A helical glutamate, its acidic side chain set beside a leucine and a methionine, marks the site considered here. The target is a DRTGG domain protein from an unclassified Candidatus Hydrogenedentes, possibly just one domain of it, and the binder is an antibody Fv. All structures and binding effects come from computation, not measurement.

Target: MMKLTALMNDLGFRILVPACGADREIRRIYAGDRMSDLLSAASEDTLVITHVANQSIIRLIELMDLPAVCFLNGLQPDTGTLDAARTANTCLMSSPLEMYETCGRFHELLNKEQEGPRHV

Starting Fv: VH: EVKLVESGGGLVKPGGSLKLSCAASGFTFSTQRMSWVRQTPEKRLEWVVSIAPAGFTVYLDSVKGRFTVSRDNARNILYLQMTSLRSEDTAMYFCARNTRDQKKPARLMDVWGAGTSVTVSS VL: DVLMTQTPLSLPVSLGDQASISCRSSQTRNNGNIYISADWFLQKPGQSPKLLIYKVSNRFSGVPDRFSGSGSGTDFTLKISRVEAEDLGVYYCFQYRKFPHTFGGGTKLEIK

Predicted complex (target, then binder):
């Protein structure tokens, strides 16, 4: 249960498509690469972590009302995916880290928010 | 002004086929997700299929492989091609606009047609 | 599939009464955190469903303020503070967070 903008600020990953409009609430993180699993597991409060940066991710973006997708290993999707995300108001970011470490960063932040705010 | 009008329903034998149409007006059809929802004789509502503006689809499992949704964005028409019809498919079929509210992010089924009746009976 | 279970099936009232309709979503396995957001529709006789409440508690445009929605976890409630004749019909809850999208079985609001 964390606002998307707070997650983005704390992570510091490269922003490919910024969030627009009302700040989205992230209640779930789902990491995976199989499109059938992504379609069954994701929802409008799910940030998706995935290696899938090709055009097949557009289906997920257009059907699931995702607040955000985080790609791995510095992967960058093509222009068509960027355009689909802008139209759907889905934030895209790219982690320089591999799956395990990226998931670890998100897990720590979501658990830290449950224990209380941290003042910098 | 926003209006959805279904047509193409009728009486058909099991195993038969029908093609439903939904004519849309009063909004930019090409940018909207659209859905088919059916209401059984027992008055239960059942979501059947959704289709995104670019044509991506998700079907109810029991109709997958038998029903095909399509859209003609130039003519503002949503279609549902039904084949291998079963008695369980007997229902009133509604088309619905499935729009996205950006301010309170939500997916809304905000406009429905009046429906078209499909009866599958021997 | 996320099952939406409505109670009661029939709710007889007098005009001016408060009415309350419940909808409960099914639970997933322990490793699945499903955050369901219920919508509510009213279907009057001979009509198509009309959206009343979306995303648990937001009234759709033109819906009177006597309608209110609430929910916590898997439990959702629609309340009508003072039932009027135009409120009679069948109420359905609905979720769209997981495919397949699913409706509750309906609650008929009718005069005693």
């Amino acid at each position: 249960m964390m606002k998307l903008t707070a997650l983005m600020n704390d992570l510091g990953f490269r922003i490919l498509v910024p969030a627009c409009g009302a700040d989205r609430e992230i209640r779930r993180i789902y990491a995976g690469d199989r499109m059938s699993d992504l379609l069954s597991a994701a929802s409008e409060d799910t940030l998706v972590i995935t290696h899938v940066a090709n055009q097949s991710i557009i289906r997920l973006i257009e059907l699931m009302d995702l607040p955000a997708v985080c790609f791995l290993n510095g992967l960058q999707p093509d222009t068509g995916t960027l355009d689909a995300a802008r139209t759907a108001n889905t934030c895209l970011m790219s982690s320089p880290l591999e799956m395990y470490e990226t998931c670890g960063r998100f897990h720590e932040l979501l658990n830290k928010e449950q224990e209380g705010p941290r003042h910098v | 002004e926003v209006k959805l009008v279904e047509s193409g329903g009728g009486l058909v034998k099991p195993g038969g086929s029908l093609k439903l149409s939904c004519a849309a007006s009063g909004f930019t059809f090409s940018t909207q997700r659209m859905s088919w929802v059916r209401q059984t004789p027992e008055k239960r509502l059942e979501w059947v299929v959704s289709i995104a503006p670019a044509g991506f689809t998700v079907y109810l499992d029991s109709v997958k492989g038998r029903f095909t949704v399509s859209r003609d964005n130039a003519r503002n028409i949503l279609y549902l091609q039904m084949t291998s019809l079963r008695s369980e498919d007997t229902a009133m079929y509604f088309c619905a606009r499935n729009t996205r509210d950006q301010k309170k992010p939500a997916r809304l089924m905000d406009v429905w047609g009046a429906g078209t009746s499909v009866t599958v009976s021997s | 599939d996320v099952l939406m279970t409505q109670t009661p099936l029939s709710l007889p009232v007098s005009l001016g009464d408060q009415a309350s309709i419940s909808c409960r979503s099914s639970q997933t396995r322990n490793n699945g955190n499903i955050y369901i957001s219920a919508d509510w529709f009213l279907q009057k006789p001979g009509q198509s469903p009309k959206l009343l409440i979306y995303k648990v508690s937001n009234r759709f445009s033109g819906v009177p303020d006597r309608f209110s929605g609430s929910g916590s976890g898997t439990d959702f409630t629609l309340k009508i503070s003072r039932v009027e004749a135009e409120d009679l019909g069948v109420y359905y809850c609905f979720q769209y967070r997981k495919f397949p999208h699913t409706f509750g079985g309906g609650t008929k609001l009718e005069i005693k």

Binder residues carry H: or L: for the heavy or light chain and are numbered sequentially along each; target residues have no prefix. At the start, CDR-H2 lies along the helix bearing E62 and L63, while CDR-H3 and CDR-L3 reach the acidic loop residues E44, D45 and D65. Each mutant is made from, and compared with, the template, the best design so far.

## Mutant 1: H:33 and L:98

With H:R33→N + L:K98→Y, predicted binding is reduced. The CDR-H1 arginine forms a salt bridge with D65, rests against L63 and hydrogen-bonds to the backbone of E62 and L63. The shorter, neutral asparagine keeps only the E62 bond. In CDR-L3, tyrosine loses the lysine's bond to the S40 backbone. Either loss could be responsible.

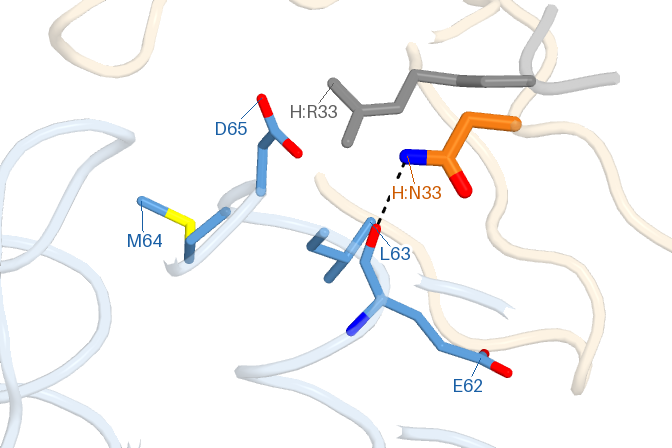
H:R33→N beside E62, L63, M64 and D65, with the old side chain gray, the new one orange and the target's residues blue. These views use one predicted model apiece and draw its polar contacts as dashes; the description keeps to bonds found in a majority of the models.

## Mutant 2: H:103 and L:97

H:K103→E + L:R97→S leaves predicted binding essentially unchanged. H:103 only grazes A22 with either charge. Serine in CDR-L3 gives up the arginine's salt bridges to E44 and D45, which suggests that these pairs contribute little, unless the other change compensates.

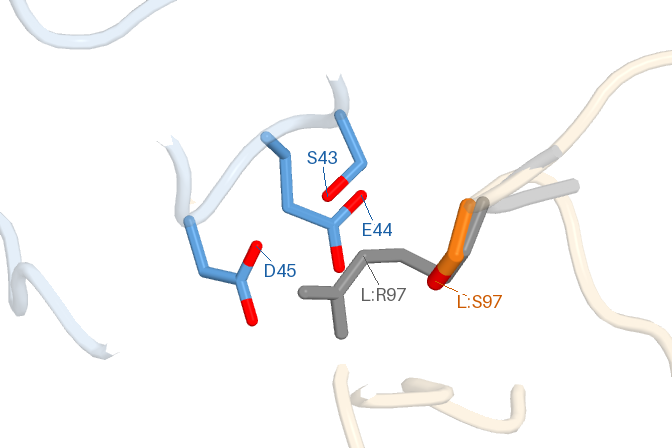
L:R97→S near S43, E44 and D45.

## Mutant 3: L:99

Predicted affinity increases with L:F99→Y. The CDR-L3 phenylalanine lies against M64. Tyrosine keeps that contact, adds one with L63 and hydrogen-bonds to the L63 backbone. Its hydroxyl probably supplies a polar anchor without sacrificing the ring's nonpolar fit. This mutant becomes the template.

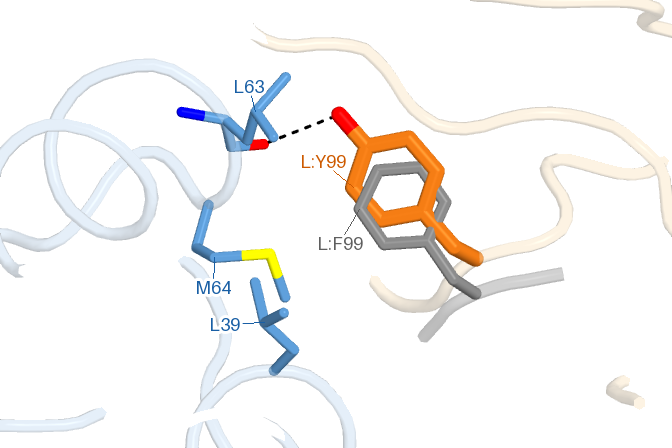
L:F99→Y with L39, L63 and M64.

## Mutant 4: H:54 and L:35

For H:A54→D + L:Y35→I, predicted affinity decreases. Aspartate in CDR-H2 loses the alanine's backbone hydrogen bond to E62 and brings like charges together. In CDR-L1, isoleucine scarcely reaches R27, against which the tyrosine rests. Repulsion and lost packing are both plausible causes.

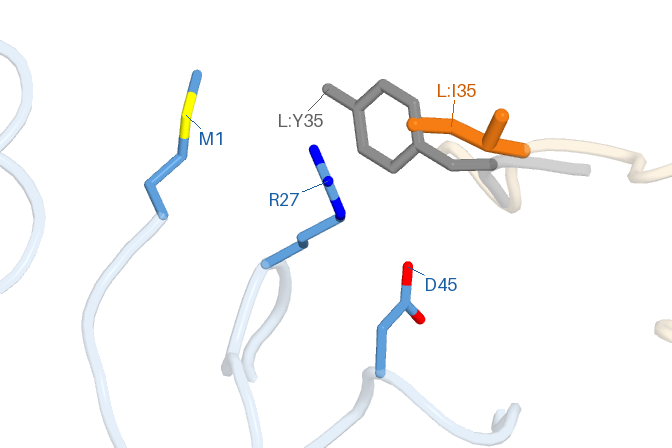
L:Y35→I near M1, R27 and D45.

## Mutant 5: H:100 and H:107

Predicted binding is greatly reduced by H:R100→Y + H:R107→M, both in CDR-H3. In this template H:R100 merely brushes A88, whereas tyrosine contacts and hydrogen-bonds to R24 and N89. Methionine still touches D65 but cannot form the salt bridge of H:R107. The new bonds apparently fail to offset the removal of positive charge near an acidic surface.

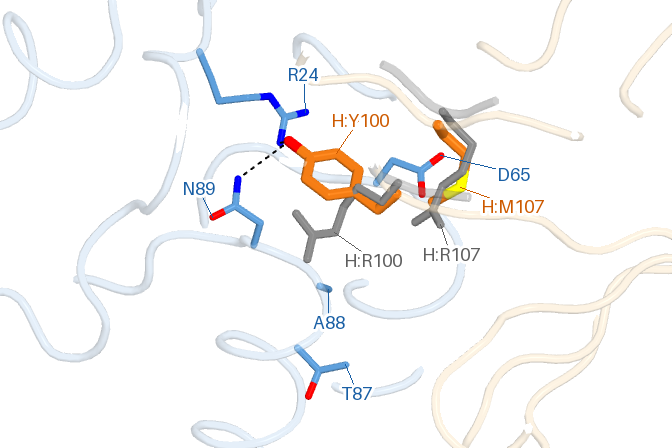
H:R100→Y + H:R107→M among R24, D65, T87, A88 and N89.

## Mutant 6: H:52

H:A52→T has no appreciable effect on predicted binding. Threonine retains the alanine's contacts with E62 and L63 and adds a hydrogen bond to E62. Elsewhere, contacts with T87 and A22 disappear, perhaps cancelling the gain. The template keeps alanine.

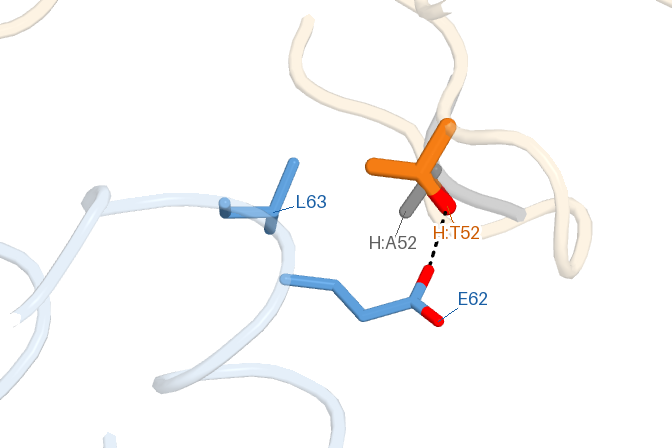
H:A52→T against E62 and L63.

## Mutant 7: H:53 and H:54

Predicted binding is improved by H:P53→K + H:A54→L. Where proline simply touches E62, lysine makes a salt bridge and a backbone hydrogen bond with it, and also bonds to T87. Leucine preserves the backbone bond from H:54 to E62 and adds packing. The pair seems to suit both the charged tip and the nonpolar stem of the glutamate, although their shares cannot be separated. Both changes are carried forward.

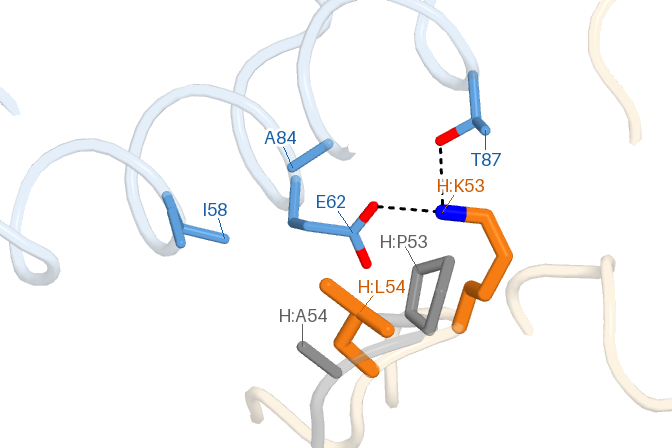
H:P53→K + H:A54→L with I58, E62, A84 and T87.

## Mutant 8: H:105

With H:P105→H, predicted affinity stays about level. Histidine lies against A22 and R24, as proline does, and adds hydrogen bonds to the backbone of A22 and D23. These may do little more than replace bonds to water. Proline stays.

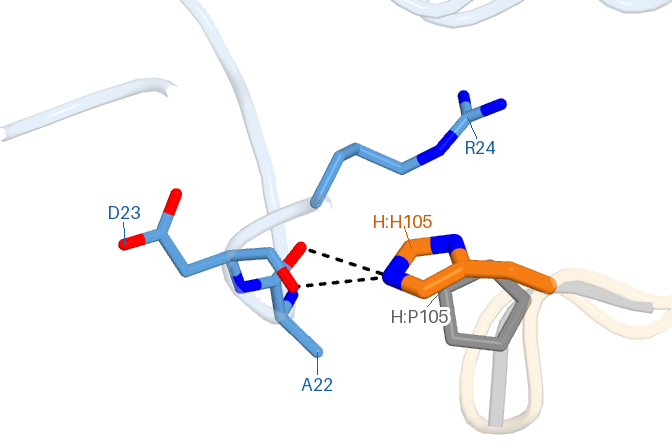
H:P105→H beside A22, D23 and R24.

## Mutant 9: H:57 and H:58

The pair H:T57→V + H:V58→A leaves predicted binding much as it was. H:57 bonds to R59 through its own backbone, so valine can do the same. Alanine at H:58 loses contact with L63, a loss that appears minor or is balanced by new contacts elsewhere with A41 and N89. Neither change is kept.

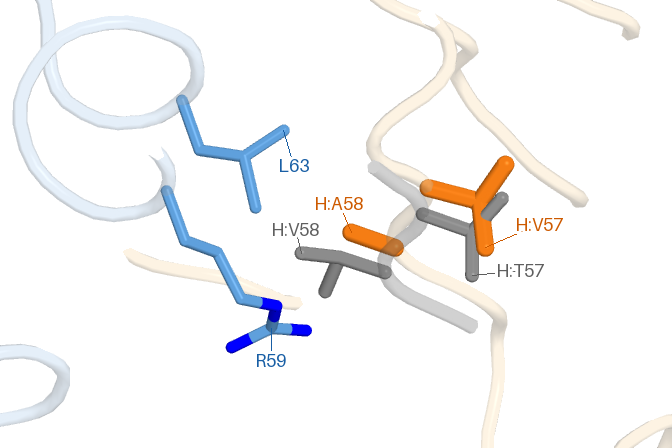
H:T57→V + H:V58→A near R59 and L63.

## Mutant 10: L:97

Predicted binding is virtually unchanged by L:R97→K. Lysine reproduces the arginine's contact with E44 and its salt bridges to E44 and D45. Together with the serine in mutant 2, this points to a tolerant position.

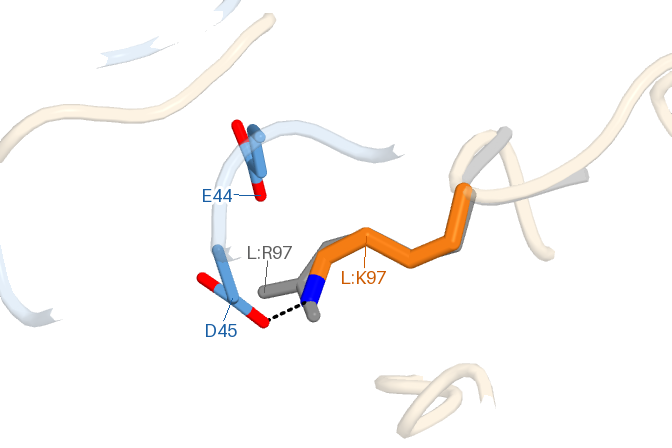
L:R97→K facing E44 and D45.

## Mutant 11: H:52

Predicted affinity decreases sharply with H:A52→K. Alanine sits directly against E62, but the lysine mutant cannot be placed reliably on the target, so its contacts are unknown. Since threonine fits here, the likely problem is too little room for a long side chain, even one of complementary charge.

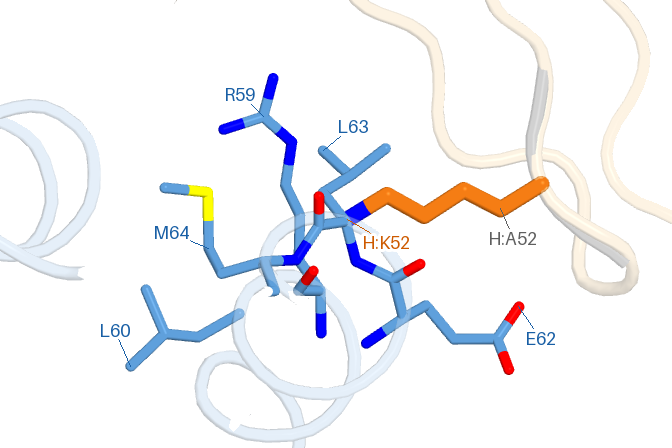
H:A52→K laid onto the template's pose, with R59, L60, E62, L63 and M64.

## Mutant 12: H:52 and L:31

H:A52→T + L:N31→H improves predicted binding. Threonine again hydrogen-bonds to E62 and touches L63 as well, while H:K53 loses its backbone bond to E62. In CDR-L1, asparagine only skims R28, and histidine has no consistent target contact. Threonine alone made little difference in mutant 6, so the gain may reflect its new neighbours H:K53 and H:L54, or an indirect effect of histidine; the contacts do not settle this. The template takes on both changes.

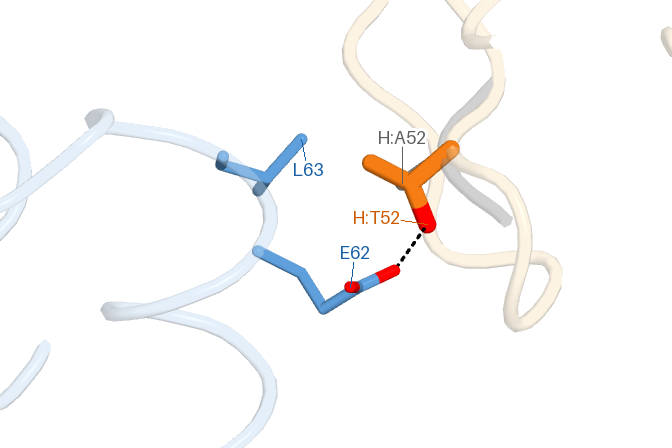
H:A52→T with E62 and L63.

## Mutant 13: H:100 and H:108

Under H:R100→K + H:L108→A, predicted binding is reduced. In this template H:R100 forms salt bridges with both E44 and D65. Lysine keeps D65 and bonds to the A88 backbone but loses E44, and H:R33 also parts from D65 and L63. Arginine's broad charged group may span these acids better. H:108 has no steady hold on the target as either residue, though alanine could alter the loop's shape.

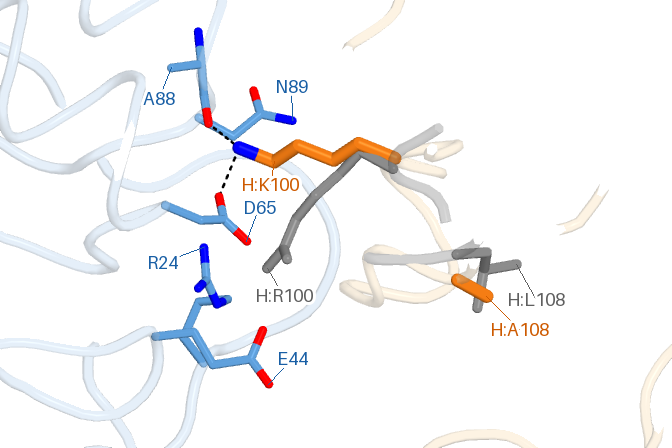
H:R100→K + H:L108→A, shown with R24, E44, D65, A88 and N89.

## Mutant 14: H:107 and L:99

Predicted affinity decreases for H:R107→K + L:Y99→W. Lysine touches D65 without forming the arginine's salt bridge. Tryptophan covers L63 and M64 but lacks the tyrosine's bond to the L63 backbone. H:R33 again loses D65 and L63. Similar charge and aromatic character thus seem insufficient when the geometry differs.

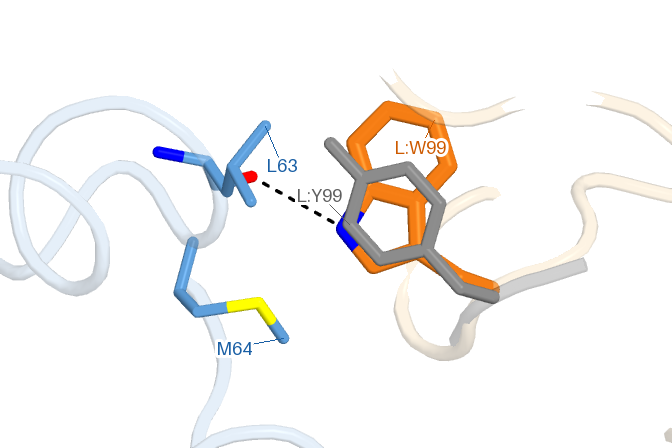
L:Y99→W against L63 and M64.

## Mutant 15: H:56 and H:106

H:F56→N + H:A106→Y greatly reduces predicted binding. The CDR-H2 phenylalanine spreads across I58, R59, E62 and L63, while the CDR-H3 alanine just brushes E44. No dependable bound arrangement emerges for the mutant. A small polar asparagine would cover the helix poorly, and a bulky tyrosine might crowd the E44 loop; either or both could be at work.

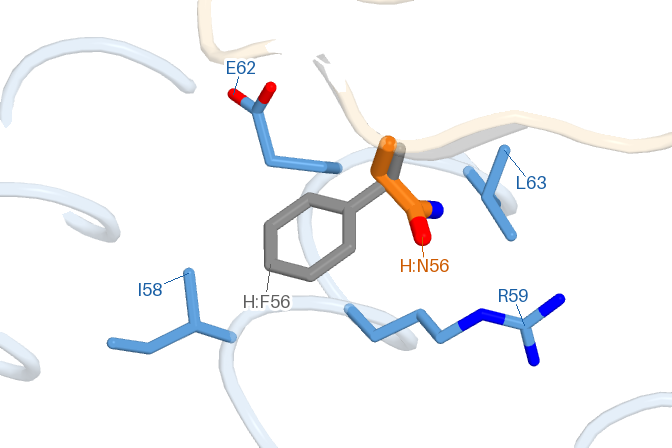
H:F56→N laid onto the template's pose, with I58, R59, E62 and L63.

## Mutant 16: H:57 and H:105

With H:T57→S + H:P105→H, predicted binding barely moves. Serine maintains the backbone bond to R59, as valine does. Histidine once more adds bonds to the A22 and D23 backbone without evident benefit, and L:Y99 loses its packing against L63. The template stands.

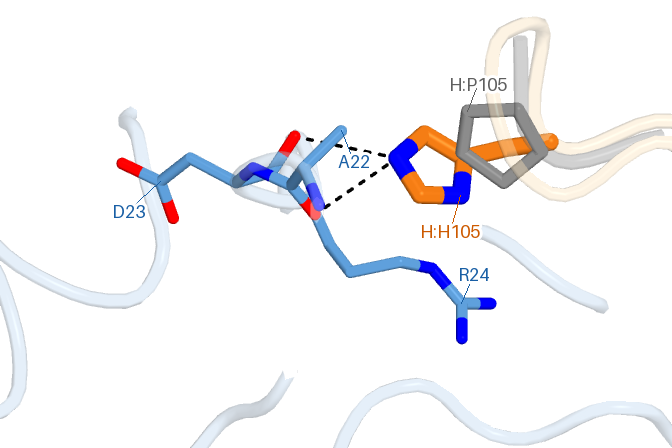
H:P105→H next to A22, D23 and R24.

## The resulting design

The best design is mutant 12, which carries H:A52→T + H:P53→K + H:A54→L + L:N31→H + L:F99→Y. Its predicted binding is greatly improved over the start, and its interface is modelled with confidence.

Final Fv: VH: EVKLVESGGGLVKPGGSLKLSCAASGFTFSTQRMSWVRQTPEKRLEWVVSITKLGFTVYLDSVKGRFTVSRDNARNILYLQMTSLRSEDTAMYFCARNTRDQKKPARLMDVWGAGTSVTVSS VL: DVLMTQTPLSLPVSLGDQASISCRSSQTRNHGNIYISADWFLQKPGQSPKLLIYKVSNRFSGVPDRFSGSGSGTDFTLKISRVEAEDLGVYYCFQYRKYPHTFGGGTKLEIK

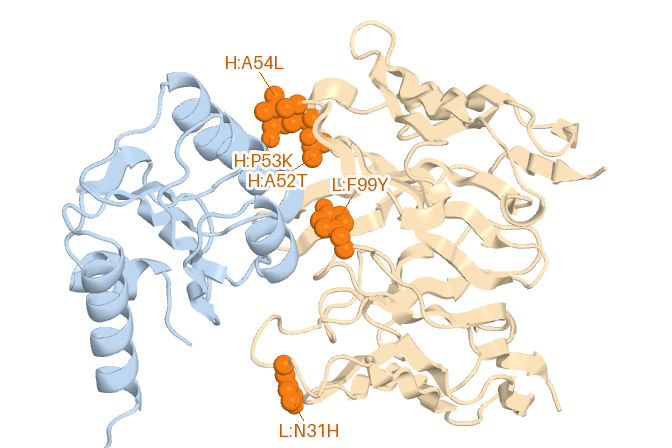
The whole final complex, with the target pale blue, the binder pale orange and the side chains that differ from the start as orange spheres.

## What the target wants

The predictions favor close coverage of the helix from I58 to M64. Around E62 they favor a small residue at H:52, lysine at H:53 paired with leucine at H:54, and retention of the aromatic H:F56. At L:99 they favor tyrosine, which combines contact with L63 and M64 with a hydrogen bond to the target's backbone. Beside the helix, D65 and E44 appear best served by keeping the arginines at H:33, H:100 and H:107, although each was changed only together with another residue.

H:57, H:105 and L:97 accept the alternatives tried, and extra hydrogen bonds at H:105 bring no predicted gain. The clearest thing to avoid is a long side chain such as lysine at H:52. The paired changes also argue against an acid next to E62, loss of the rings at H:56 or L:35, bulk at H:106, and replacement of the arginines around D65, even by lysine.